Student: The target is a GGDEF domain-containing protein from Bacillaceae, with this sequence: MRKFEEVFDHLIKDLQTNEQKLALLFIDIDFFKKVNDTYGHSEGDVVLKELGLRLQQSTRAFDIVSRNGGEEFTVLLLNCPLYRANELAERIRKNVEDNPFTLNSGEEINLTISVGVACYQETTIDPTQLIEDADKALYQAKQSGRNRVCIYGQ

The starting minibinder, 89 residues long, is: STEVTVNLNPDEVDEKDDEAKEEVKEEVEEFMKTLGEQTIESIDRFFDKLREKYPTVTTYVDQARYSVRKALYFYRLLKARMEARRRRQ

This is the structural model for those sequences.
């Protein structure tokens, strides 16, 4: 409660003081439950670790990749305008679509991702809404057919 | 669980001491293993010491500090979001 509100206040001050544009990619593997149901959680974890590596390799110095709750990924792009964030999101989506994942068994499986994009100072005016706005864009990507990038507010 | 990783690629910082950059990268990666236990103050103490130890790459150290501070704030927001969603279930 108070500790949570203090964290938000510090984040807002830091964003307003030090960053002009800050982009967020919110990423889900399409139908990931089916991967776990079909191949087991051990192989599902291999897929999640590989996606994490691909995300890390796609970012620039000082960008931030997170894995939250075991299967949600975010990429926080420092000093990044919306158009570059969108280009990166599409590059990551295409890489996943075109490059199968190799399981511990040696089997290769084809997966896709859906991505939501928000950018503080462009799609999002209130920096405390950045995560929520990217999450809403991700929901739109899933609802419109998956395997795509959606930008919040478009 | 929430895992947060900062990209520490030294090639984008125009300081020439590549060995120092690699050593800084390794120390920051080890520090990041306990990010959730840190505060802004403990991050600043860690990076103050790192800056003194590696005076040839202070720009790299300072940029890593800025990113690690952002990573802590972001980690706490993501974790709070996850906890809030669990309570609604």

Where do they meet?

Tutor: The binder's first strand pairs with the target strand carrying Val65 and Arg67. Its third helix covers a hydrophobic surface including target Leu11, Leu76 and Ile131, flanked by acidic residues, and several binder side chains surround target Phe62. Every structure and binding outcome here is a computational prediction, not a measurement. Each swap is compared with the best design so far, the parent sequence.

Student: True or false: E12L strengthens predicted binding.

Tutor: False; it gets much weaker. In this binder loop, leucine rests against target Arg60 and Ala61 as glutamate does, so the loss may reflect removing a negative charge beside the arginine.

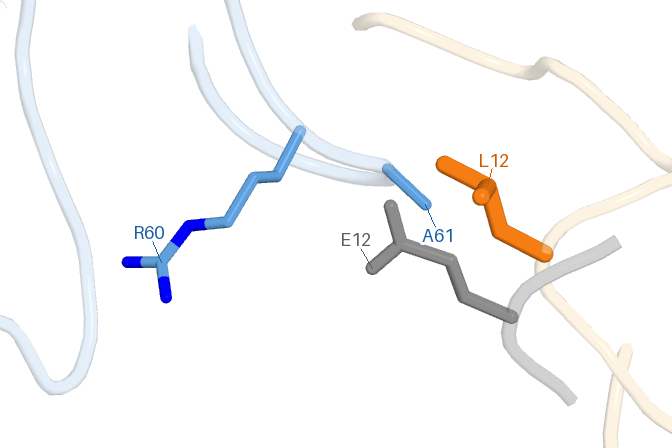
E12L beside target Arg60 and Ala61, with the old side chain gray, the new one orange and target residues blue. Each close-up shows one of several predicted models, with close polar atoms joined by dashes; the text counts only contacts that most of the models share.

Student: Is modelled binding enhanced by T2I?

Tutor: Yes, enhanced, and this becomes the parent sequence. Threonine in the binder's first strand hydrogen-bonds to target Asn68, whereas isoleucine only grazes target Ser66, Arg67 and Asn68. Binder helix 3 also shifts some contacts, but nothing clearly explains the gain.

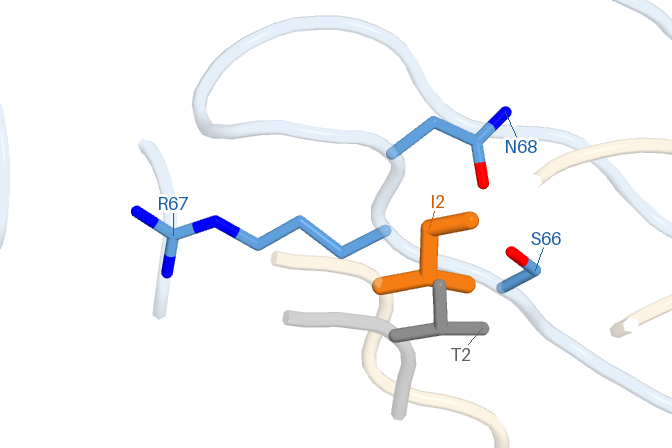
T2I with target Ser66, Arg67 and Asn68.

Student: How does R81N compare with the parent sequence?

Tutor: It probably underperforms. Arginine in helix 3 lies against target Phe26 and forms salt bridges with target Glu72 and Asp135. Short, neutral asparagine touches only target Ile131, suggesting that reach and charge matter here.

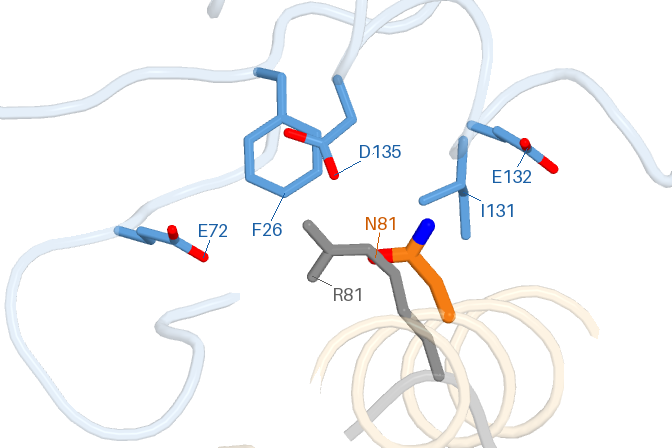
R81N with target Phe26, Glu72, Ile131, Glu132 and Asp135.

Student: Does N7Q improve predicted binding?

Tutor: No, it makes it far worse. Binder Asn7, in the first strand, hydrogen-bonds to the backbone of target Gln56, Thr59 and Arg60, and to that threonine's side chain. Of these bonds, glutamine keeps only the first; its extra carbon probably misplaces the amide.

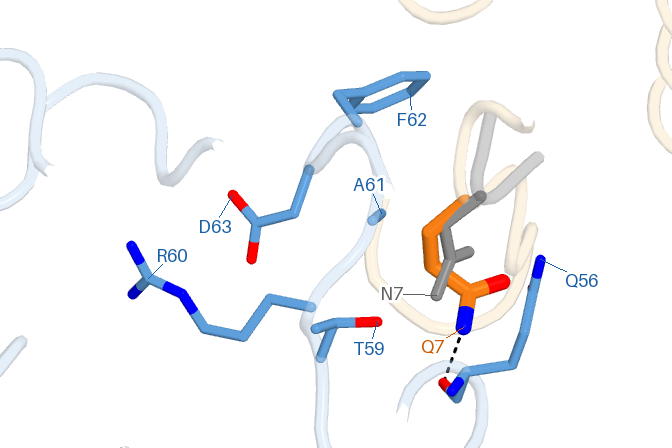
N7Q with target Gln56 and Thr59 through Asp63.

Student: True or false: E12K strengthens computed binding.

Tutor: False; it gets weaker. Lysine still touches target Ala61, but loses the backbone hydrogen bond glutamate makes there in this parent sequence, along with the contact with target Arg60. Repulsion from that arginine may contribute.

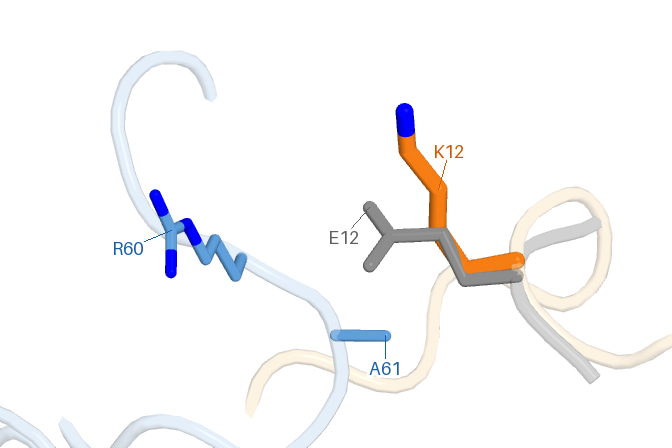
E12K with target Arg60 and Ala61.

Student: Is predicted binding enhanced by N7D?

Tutor: No, greatly diminished. Aspartate keeps the strand pairing and the bond to target Thr59's side chain, but loses asparagine's side-chain bonds to the target backbone. The two are similar in size, so the missing hydrogen-bond donor is a likely cause.

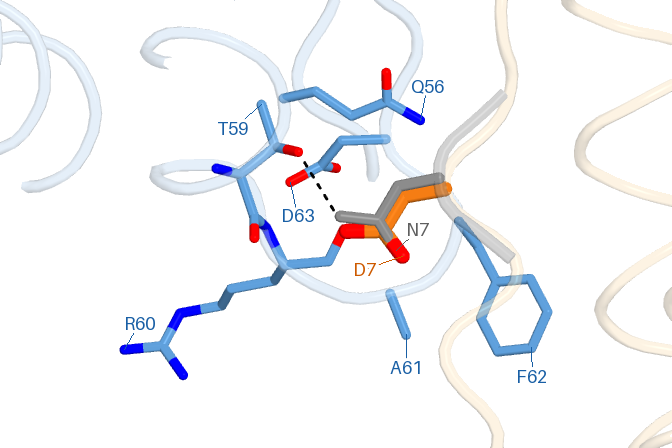
N7D with target Gln56 and Thr59 through Asp63.

Student: Evaluate Y66E against the parent sequence.

Tutor: It probably matches it. Tyrosine in helix 3 hydrogen-bonds to target Gln20 and touches target Leu78. Glutamate gives up both and sits near the like-charged target Asp14. The contacts don't explain why this is tolerated.

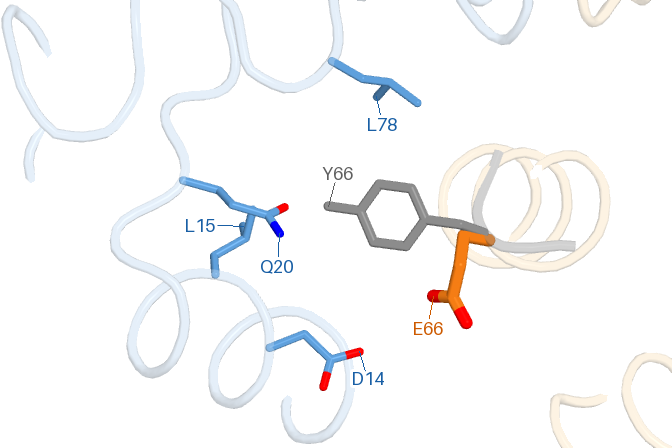
Y66E with target Asp14, Leu15, Gln20 and Leu78.

Student: Does E12Y improve modelled binding?

Tutor: No, it makes it worse. Tyrosine lies against target Arg60 and Ala61 without glutamate's hydrogen bond, and binder Asn7 loses its bond to target Gln56. With leucine and lysine also falling short, this spot appears to prefer a carboxylate.

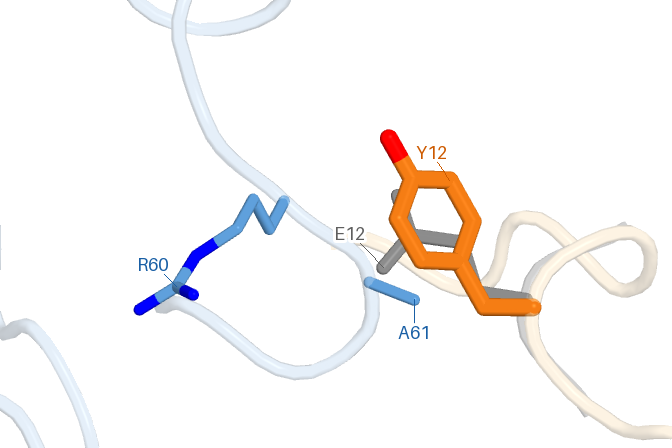
E12Y with target Arg60 and Ala61.

Student: True or false: N7Y is expected to strengthen binding.

Tutor: False; predicted binding gets much weaker. Backbone pairing with target Phe62 and Asp63 survives, but the side-chain hydrogen bonds vanish. A ring leaning on target Thr59 and Arg60 apparently cannot replace a small, well-placed amide.

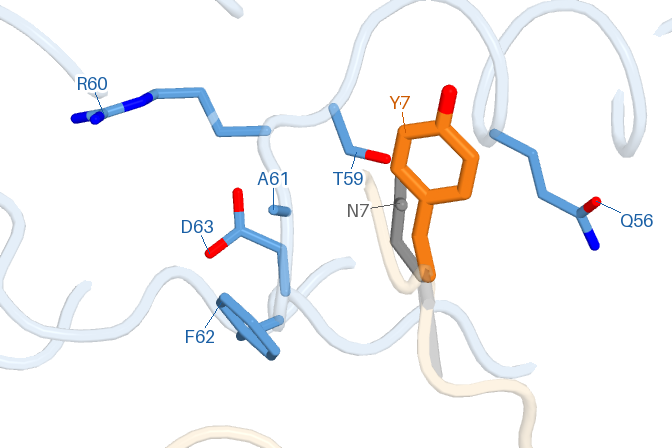
N7Y with target Gln56 and Thr59 through Asp63.

Student: Is computed binding enhanced by I40K?

Tutor: No, essentially unaltered. Isoleucine in binder helix 2 touches target Val7, while lysine finds no lasting partner. That hydrophobic contact seems to contribute little.

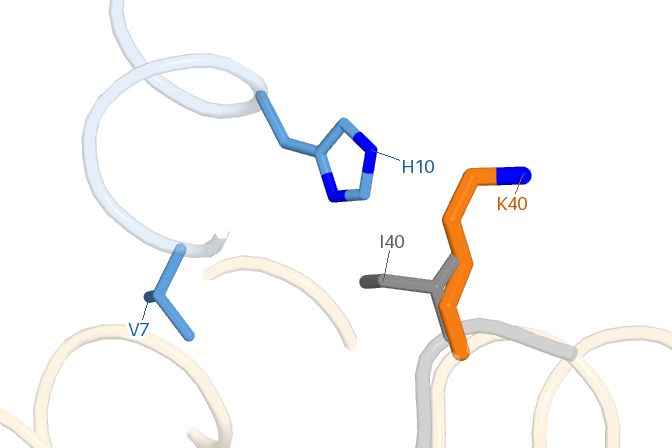
I40K with target Val7 and His10.

Student: How does V6F fare against the parent sequence?

Tutor: It probably underperforms, by a wide margin. Valine in the first strand touches target Phe62, and phenylalanine adds target Ile64. However, neighbouring binder Asn7 loses hydrogen bonds to target Gln56, Thr59 and Arg60, so the extra bulk may dislodge it.

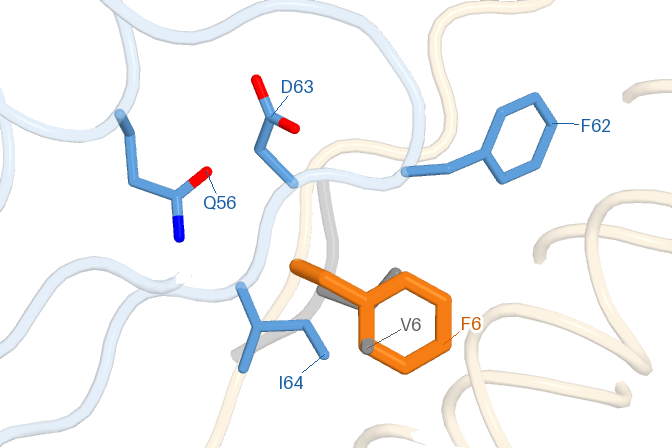
V6F with target Gln56, Phe62, Asp63 and Ile64.

Student: Does Y60I improve predicted binding?

Tutor: No, it makes it far worse. Both side chains reach target Phe62 from helix 3, so contacts alone don't explain it. Perhaps a broad aromatic ring fits there better than a branched aliphatic group.

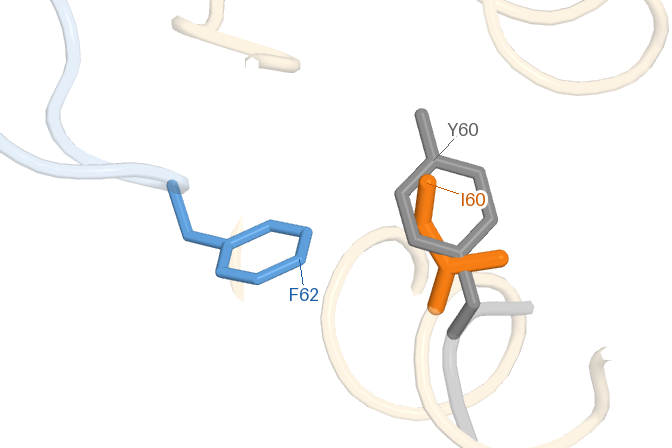
Y60I with target Phe62.

Student: True or false: Q63K strengthens modelled binding.

Tutor: False; it is essentially unchanged. Glutamine and lysine at this helix 3 position both rest on target Phe62, plausibly through their similar hydrocarbon stems.

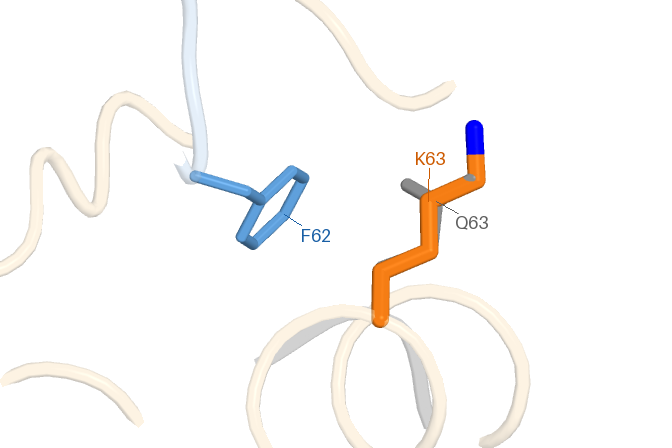
Q63K with target Phe62.

Student: Is predicted binding enhanced by Y73L?

Tutor: No, essentially unaltered. Tyrosine in helix 3 meets target Val7, Phe8 and Leu11, while leucine meets target His10 and Leu11. This target helix seems to accept either shape, perhaps helped by new contacts from binder Leu77 and Ala80.

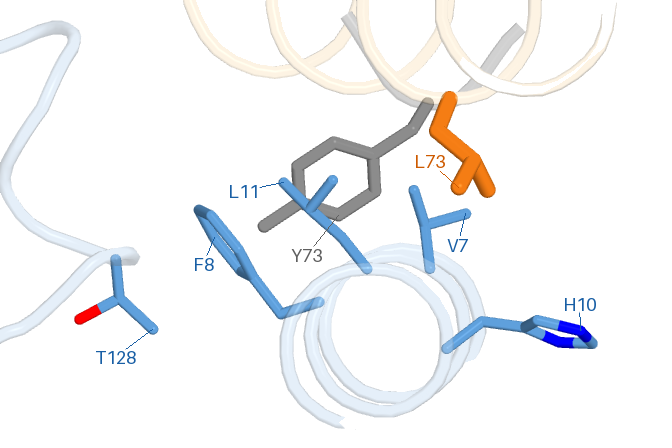
Y73L with target Val7, Phe8, His10, Leu11 and Thr128.

Student: Evaluate the S1E swap against the parent sequence.

Tutor: It probably matches it. The binder's first residue bonds to target Gly69 backbone to backbone, which either side chain allows.

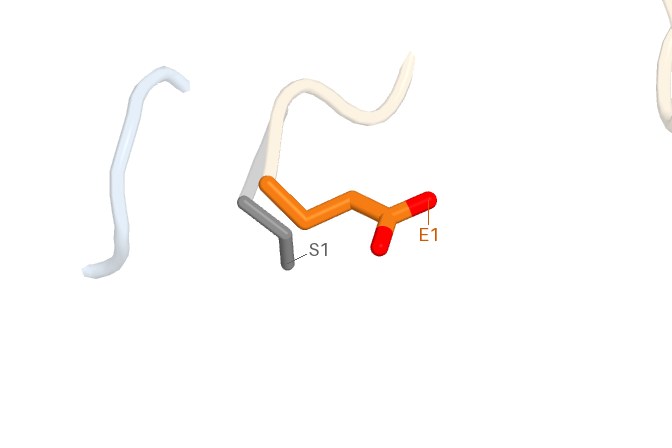
S1E, with no target residue close enough to be drawn.

Student: Does K70M improve computed binding?

Tutor: Yes, and it joins T2I in the parent sequence. Lysine in helix 3 touches target Leu11 and Leu78 and forms a salt bridge with target Asp14. Methionine loses the bridge, keeps both leucines and adds target Leu22 and Leu76. Filling this hydrophobic patch is apparently worth more than the charge pair.

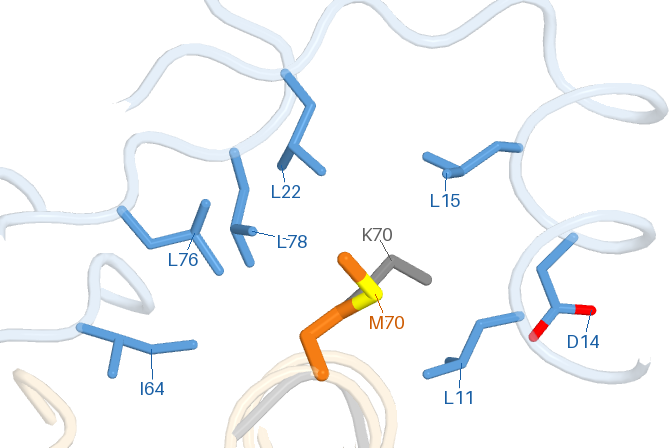
K70M with target Leu11, Asp14, Leu22, Leu76 and Leu78.

Student: True or false: Y60V strengthens predicted binding.

Tutor: False; it gets weaker. Valine scarcely reaches target Phe62, where tyrosine sits against it, although binder Leu8 and Ala64 now touch that ring. As in the isoleucine trial, a smaller branched side chain seems a poor substitute.

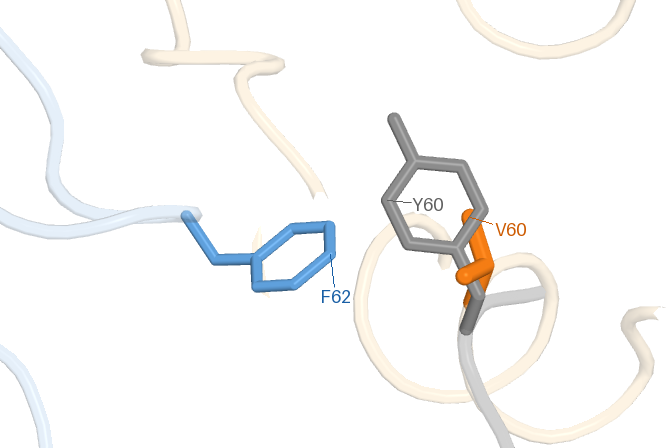
Y60V with target Phe62.

Student: Is modelled binding enhanced by R69E?

Tutor: No, essentially unaltered. This helix 3 swap loses a salt bridge with target Asp14, but retains a hydrogen bond to target His10 and adds contact with target Leu11. Either the bridge matters little or new packing offsets its loss.

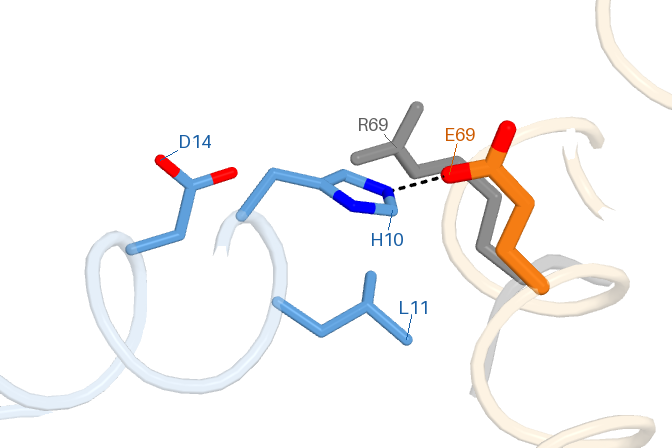
R69E with target His10, Leu11 and Asp14.

Student: Which design is best overall?

Tutor: The one carrying T2I and K70M, which is predicted to bind far better than the start, with a confidently modelled interface: SIEVTVNLNPDEVDEKDDEAKEEVKEEVEEFMKTLGEQTIESIDRFFDKLREKYPTVTTYVDQARYSVRMALYFYRLLKARMEARRRRQ

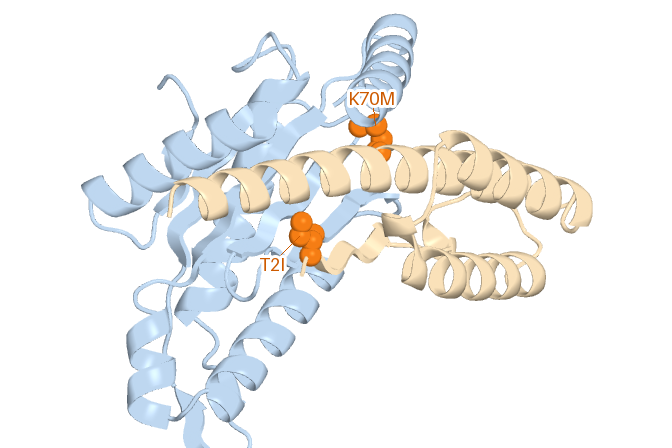
The final complex, with the target pale blue, the binder pale orange and the side chains changed by T2I and K70M as orange spheres.

Student: So what does this target want from a binder?

Tutor: The predictions favor a paired strand with asparagine at binder position 7, bonding to the target backbone around Thr59, and glutamate at binder position 12, beside target Arg60. Around target Phe62, they favor the binder's compact Val6 and aromatic Tyr60. Along binder helix 3, they favor hydrophobic Met70 among the target's leucines and long, positive Arg81 reaching its acidic patch. Isoleucine is preferred to threonine at binder position 2, for unclear reasons.

On the binder, they argue against replacing Asn7 or Glu12, adding bulk at 6, putting smaller branched residues at 60, or giving up the salt bridges at 81. Positions 1, 40, 63, 66, 69 and 73 each tolerate the one swap tried, without predicted benefit.